The target was a type II toxin-antitoxin system RelE/ParE family toxin, possibly a single domain of it.

Target sequence: MAYYVEWSPRARQVLRSMEKDLAERIASKVMDIQFAPYHFVEKLIGENAWRMRVGDYRVILDINEPEKKIEVLELGHRKNIYKK

Starting minibinder: MDEKLLKKAKKKLAKISDVYHAILDLEDNVGIDDYDDDIDKITRDLGRFYMPIEVAKENNIPIDEKKLKKQIEKLFKRAKKLLKIFEEIEEEEQ

Predicted structure:
């Protein structure tokens, strides 16, 4: 069963502000991994979150196993997302 | 689908996932985007092969096991070829 994907308001705002082709690429990759997210993502050390890479961009995910839900928390360029 | 064959398929897919992560590491190092479409296609195909394995027991879907094995092996070869391309690019940039 596929994980249900939810986008935070912050993530949606960033997605709307970026170039359309890039936004579509990021959204498509989140959809592509819905059946087996852990094989495509990396656990962030010291945080309860995961990271997915798309070119120079990073997507920060929460994966809620009891609800089978992927929440996209944040996305941005790798130079920016790492500094938060 | 035979449970033993499912385990073998999952093992091979996990090896392909390892190659996928190695490709992403090398892409970060060399900083080119020429192969982004190839990477995206590997991602999509991996996701699509995981789906039948995750639902096969529950849905009793008839699966052509020989075809699935061949498709996974083709994907493995494609992923390894792309990895070699990035390895050669990194060596050239040293």
């Amino acid at each position: 069963m596929a994980y249900y994907v939810e986008w935070s308001p912050r993530a949606r705002q960033v997605l709307r502000s970026m170039e359309k082709d890039l936004a579509e690429r990021i959204a498509s990759k989140v959809m592509d991994i819905q059946f087996a997210p852990y094989h495509f993502v990396e656990k962030l050390i010291g945080e309860n979150a995961w990271r997915m890479r798309v070119g120079d961009y990073r997507v920060i995910l929460d994966i809620n196993e009891p609800e089978k839900k992927i929440e996209v928390l944040e996305l941005g360029h790798r130079k920016n997302i790492y500094k938060k | 689908m035979d449970e033993k064959l499912l385990k073998k398929a999952k093992k091979k897919l996990a090896k392909i996932s390892d190659v996928y992560h190695a490709i992403l590491d090398l892409e970060d190092n060399v900083g080119i985007d020429d192969y982004d479409d190839d990477i995206d296609k590997i991602t999509r195909d991996l996701g699509r092969f995981y789906m039948p394995i995750e639902v096969a027991k529950e849905n009793n879907i008839p699966i052509d096991e020989k075809k699935l094995k061949k498709q996974i092996e083709k994907l493995f070869k494609r992923a390894k070829k792309l990895l070699k391309i990035f390895e050669e690019i990194e060596e050239e940039e040293q």

All structures and binding effects were computed rather than measured, and may be mistaken.

## Step 1

The binder received D40->N and E54->L. In its second helix, D40 had packed against target R25 in a salt bridge, while E54 had grazed target F35. Predicted binding was severely compromised, and the starting design remained the incumbent. No reliable pose emerged. Losing the charge opposite R25 was a plausible cause, although neither mutation was tested alone.

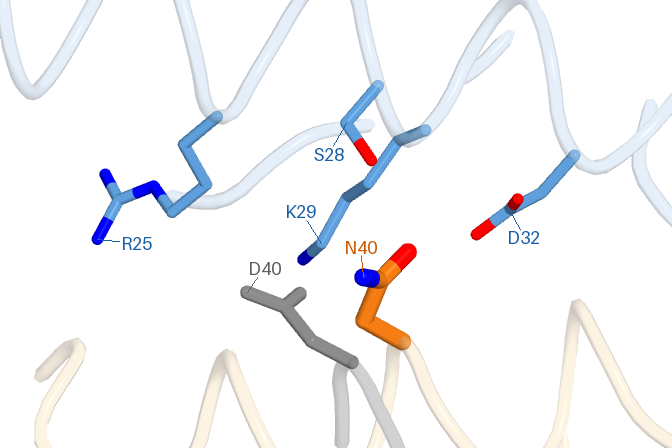
D40->N beside target R25, S28, K29 and D32, with the old side chain gray, the new one orange and target residues blue. Only one of the repeated predictions is pictured each time, with dashes for its possible hydrogen bonds; the discussion ignores those that don't recur across predictions.

## Step 2

D33->Y changed a loop residue with no steady target contact, and D36->Q changed a helix 2 residue salt-bridged to target R25. The variant gave a predicted affinity gain and became the incumbent. Y33 packed against target G55 and D56 and hydrogen-bonded to target R78. Q36 stayed against R25 and hydrogen-bonded to the G55 backbone, while binder D37 took up a salt bridge to R25. The pair probably helped by covering this target loop with neutral side chains and removing negative charge near D56.

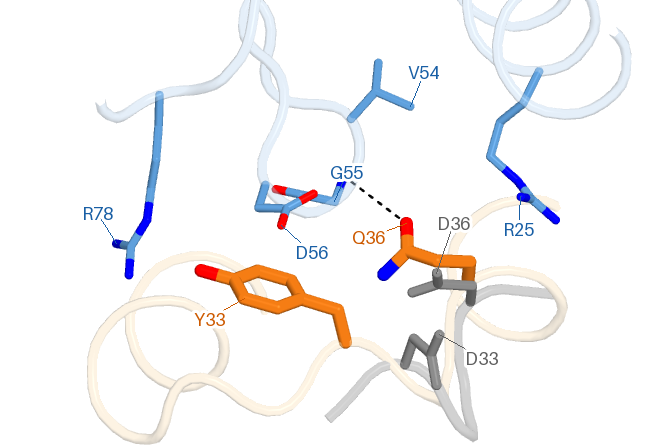
D33->Y and D36->Q with target R25, V54, G55, D56 and R78.

## Step 3

L5->F, L46->A and M51->K were combined. L5 had made no steady contact, whereas L46 and M51 in helix 2 had rested on target F40 and F35, respectively. The prediction was an improvement on the incumbent, and all three were carried forward.

A46 now touched target F35, and neither F5 nor K51 made steady contact. In helix 1, L13 reached target H39 and F40, and S17 hydrogen-bonded to the H39 backbone, although Y33 lost its bond to target R78. The smaller residue at 46 may have let helix 1 settle closer, but its contribution was not isolated.

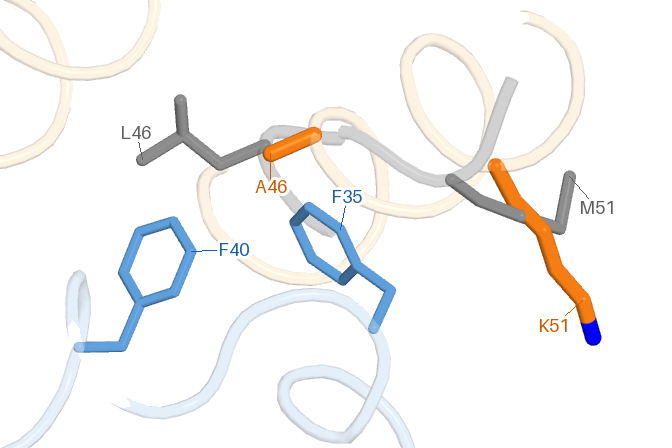
L46->A and M51->K with target F35 and F40.

## Step 4

The mutations were I16->V, R44->K and R48->K. Only R44, in helix 2, had engaged the target, hydrogen-bonding to S28 and forming a salt bridge with D32. On this prediction, binding was weaker, and the incumbent stayed. K44 kept both interactions, but binder L13 and S17 lost their contacts around target H39. The mutated residues' own contacts did not explain the decline.

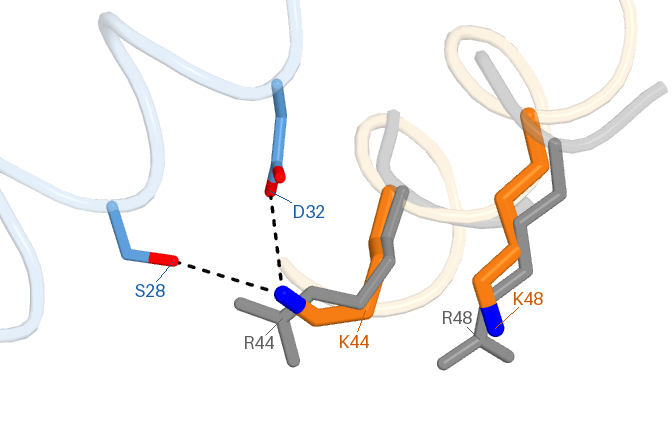
R44->K and R48->K with target S28 and D32.

## Step 5

H21->I, A46->Y and E58->V were introduced. H21, in helix 1, had hydrogen-bonded to the target H39 backbone and lain across F40, V41 and E42. A46 had touched target F35, and E58 had bonded to the target M1 backbone. The set was expected to lower affinity and was discarded. I21 reached only target F40, Y46 also met F40, and V58 lost contact. Removing two hydrogen-bonding side chains, or adding bulk at 46, could have been responsible.

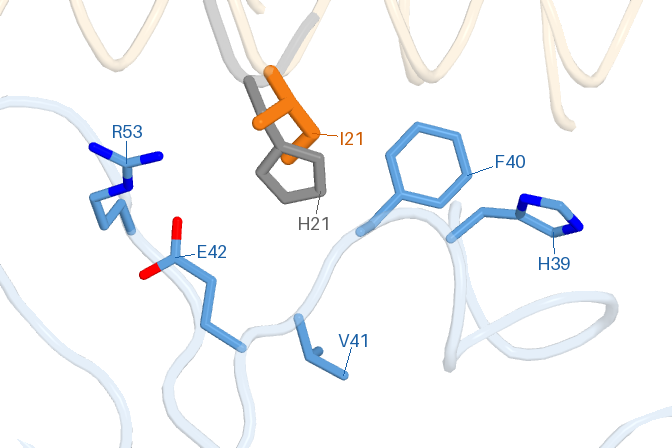
H21->I with target H39, F40, V41, E42 and R53.

## Step 6

A14->I altered a residue at the edge of target H39, and R44->V replaced the partner of target S28 and D32. Together they probably impaired binding severely and were not kept. I14 remained peripheral, V44 scarcely reached D32, and the binder shifted, losing the hydrogen bond from Y20 to target K29. A short, uncharged valine presumably could not secure helix 2 as arginine had.

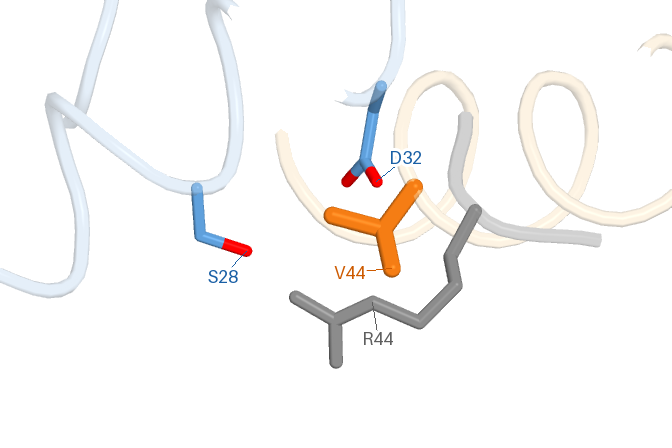
R44->V with target S28 and D32.

## Step 7

This step combined D28->W, D40->Q and T43->K. Binder D28, in helix 1, had formed salt bridges with target R53, R58 and R78, and D40 with target R25 and K29. T43 had packed against target I33 and F40. Modelled binding was badly compromised, and the variant was rejected. It had no dependable pose. Removing two acids from basic patches while placing lysine against hydrophobic residues offered several possible causes.

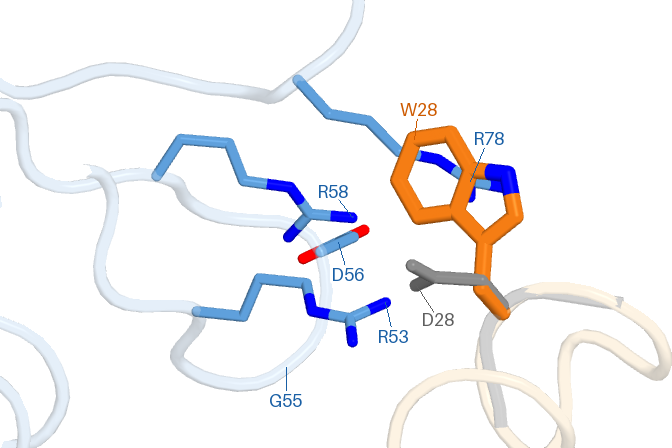
D28->W, laid onto the earlier design's pose, with target R53, G55, D56, R58 and R78.

## Step 8

I32->V and K41->A, at binder positions without steady contacts, accompanied R44->K opposite target S28 and D32. The variant showed a predicted affinity loss and was dropped. K44 still touched D32 but made neither the salt bridge nor the hydrogen bond, which may have contributed. Binder L13 also left target H39 and F40.

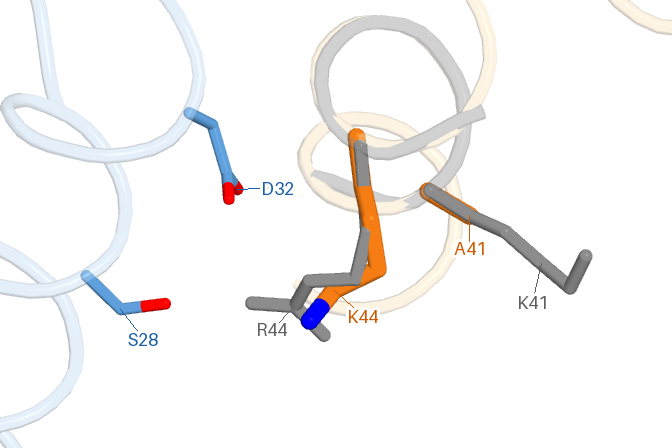
R44->K and K41->A with target S28 and D32.

## Step 9

E3->L, at a helix 1 position with no steady contact, was paired with R44->K, again replacing the partner of target S28 and D32. The computed result was a regression from the incumbent. K44 kept the salt bridge but not the hydrogen bond, and binder L13 and S17 lost contacts around target H39. Lysine may bridge two partners less readily than arginine, though the effect of L3 was unresolved.

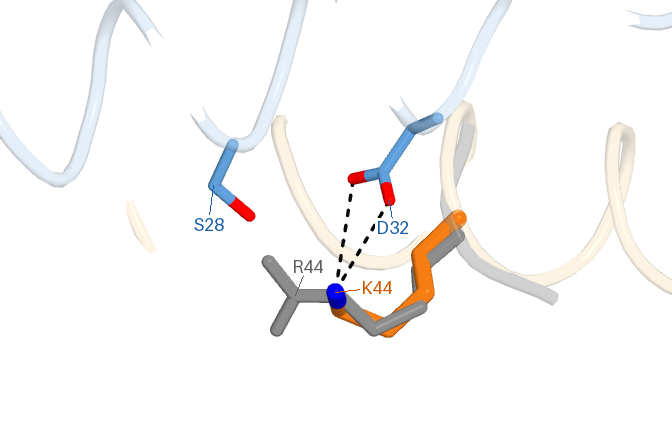
R44->K with target S28 and D32.

## Step 10

F76->Y and E93->L both lay in helix 3, where neither original residue had steadily touched the target. On this prediction, binding weakened, and the pair was set aside. The new residues made no steady contact either. Binder L13 left target H39 and F40 while Y50 moved against H39, but no direct interaction accounted for the outcome.

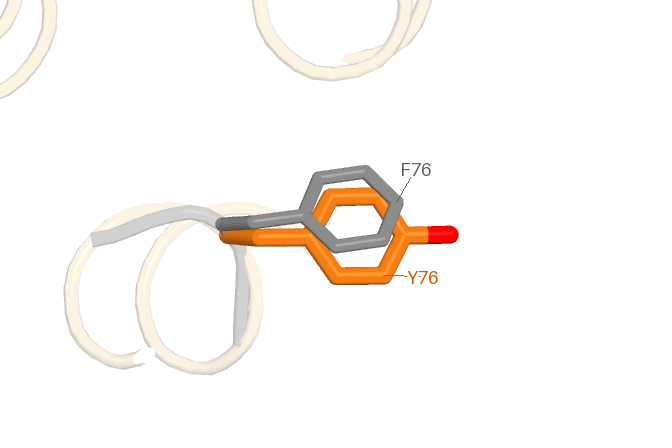
F76->Y, with no target residue close enough to be drawn.

## Step 11

D25->S, Y33->F and R44->K were applied. D25, in helix 1, had formed a salt bridge with target R53, Y33 had covered target G55 and D56, and R44 had held target S28 and D32. The combination was expected to lower affinity sharply and was not retained. F33 preserved the packing, but S25 hardly reached R53, and K44 merely touched D32. Losing two salt bridges seemed a likelier cause than losing the tyrosine hydroxyl.

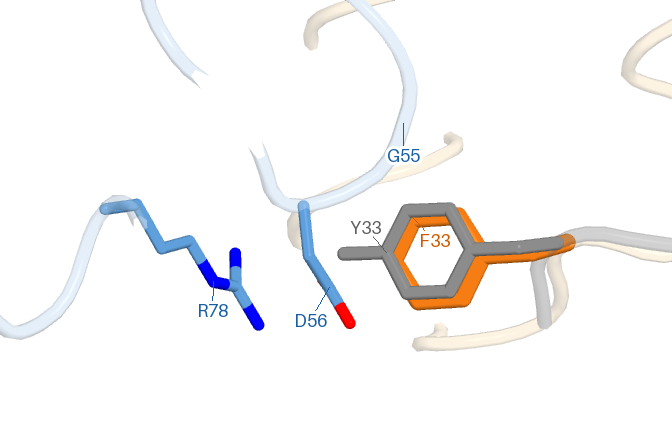
Y33->F with target G55, D56 and R78.

## Step 12

The binder received H21->N, T43->K and R44->H. H21 had spanned target H39 to E42, T43 had met target I33 and F40, and R44 had bonded to target S28 and D32. These mutations probably impaired binding greatly, and the incumbent stood. No credible pose was obtained. As in step 7, lysine at 43 was suspect, since it would place a charge on a hydrophobic patch near target K29, but two other contact residues had also changed.

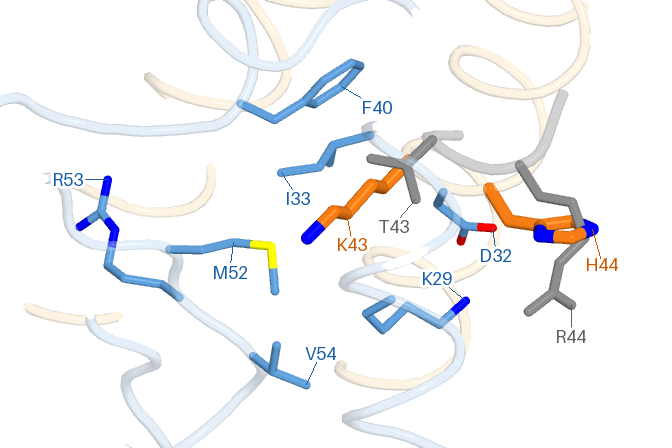
T43->K and R44->H with target K29, D32, I33, F40, M52, R53 and V54.

## Step 13

S17->I replaced the helix 1 serine bonded to the target H39 backbone, and R44->K replaced the arginine at target S28 and D32. Predicted binding was essentially untouched, so the incumbent was kept. I17 packed against target H39 and F40, and K44 retained the D32 salt bridge. The added hydrophobic contact may have offset the lost hydrogen bonds and the withdrawal of binder L13.

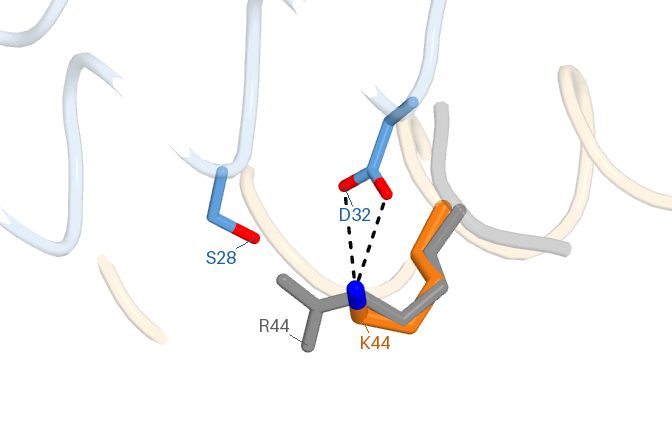
R44->K with target S28 and D32.

## Step 14

S17->I, again removing the bond to the target H39 backbone, was paired with D45->T at a helix 2 position without steady contact. The variant gave a predicted affinity loss and was discarded. I17 again displaced or replaced L13 on target H39 and F40, and binder H21 lost contact with target E42. T45 had no steady partner, so the contacts left the difference from step 13 largely unexplained.

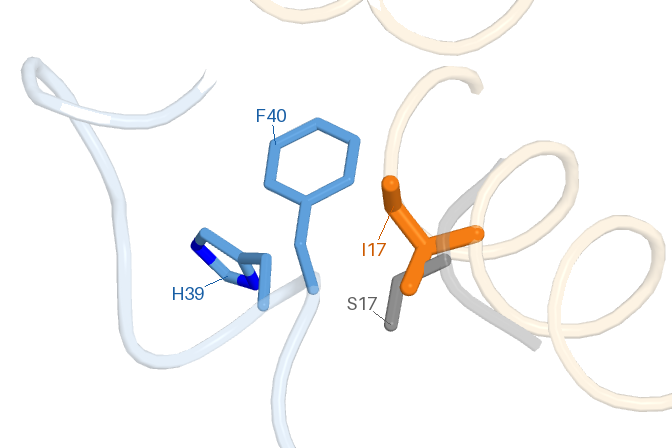
S17->I with target H39 and F40.

## Step 15

R44->E, E54->F and E58->P all fell in helix 2. R44 had engaged target S28 and D32, E54 had brushed target M1, and E58 had bonded to the M1 backbone. The prediction was a large regression, and none was adopted. The binder shifted: E44 paired with target R25, F54 met target A36 and H39, and P58 lost contact. Binder D28 ended up near the like-charged target E42. Charge reversal opposite D32 probably contributed, and proline may have disturbed the helix.

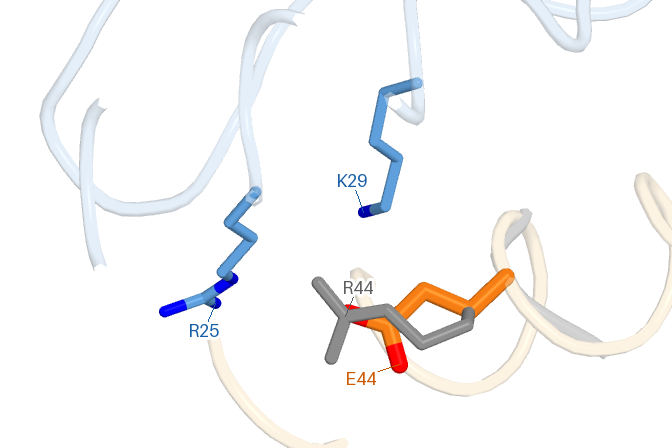
R44->E with target R25 and K29, the old binder laid onto the new pose.

## Step 16

D40->E lengthened the acid bridging target R25 and K29, and R44->Y replaced the partner of target S28 and D32. On this prediction, binding was much weaker, and the incumbent remained. E40 kept R25 but lost K29, reaching target V54 and G55 instead, while Y44 only packed against D32. The two lost salt bridges were the likely cause, suggesting that length mattered as well as charge.

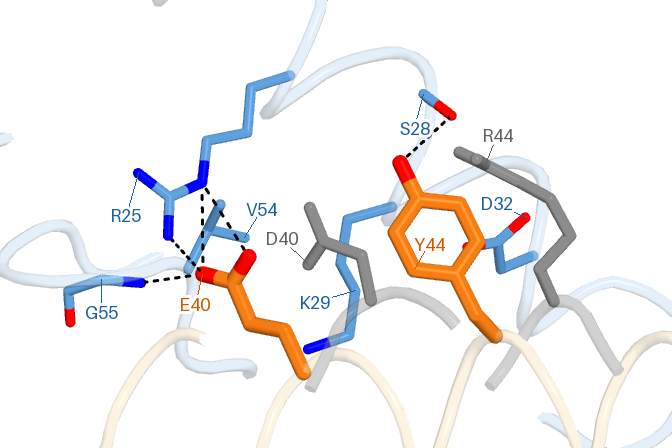
D40->E and R44->Y with target R25, S28, K29, D32, V54 and G55.

## Resulting design

The best design came from step 3 and carried L5->F, D33->Y, D36->Q, L46->A and M51->K. It had a confidently modelled interface and was predicted to bind far better than the start.

Final sequence: MDEKFLKKAKKKLAKISDVYHAILDLEDNVGIYDYQDDIDKITRDAGRFYKPIEVAKENNIPIDEKKLKKQIEKLFKRAKKLLKIFEEIEEEEQ

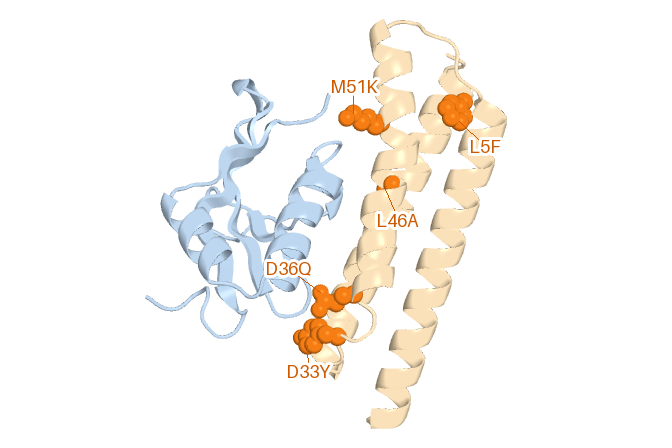
The final complex, with the target pale blue, the binder pale orange and side chains that differ from the start as orange spheres.

Because mutations were always combined, individual preferences remained inferences. The predictions favored acids at binder positions 25 and 28 against the target's R53, R58 and R78 cluster, and aspartates at 37 and 40 against target R25 and, for D40, K29. Position 44 favored a long cation facing target D32, with arginine the safest and lysine tolerated in one combination.

Around target F35, H39 and F40, the favored arrangement comprised hydrophobic L13, aromatic Y20 and Y50, backbone-bonding S17 and H21, and small, uncharged T43 and A46. Neutral Y33 and Q36 covered the target loop at G55 and D56, and E58 reached target M1. The predictions argued against removing the acids at 25, 28 or 40, lengthening D40, placing lysine at 43, or giving up the positive charge at 44.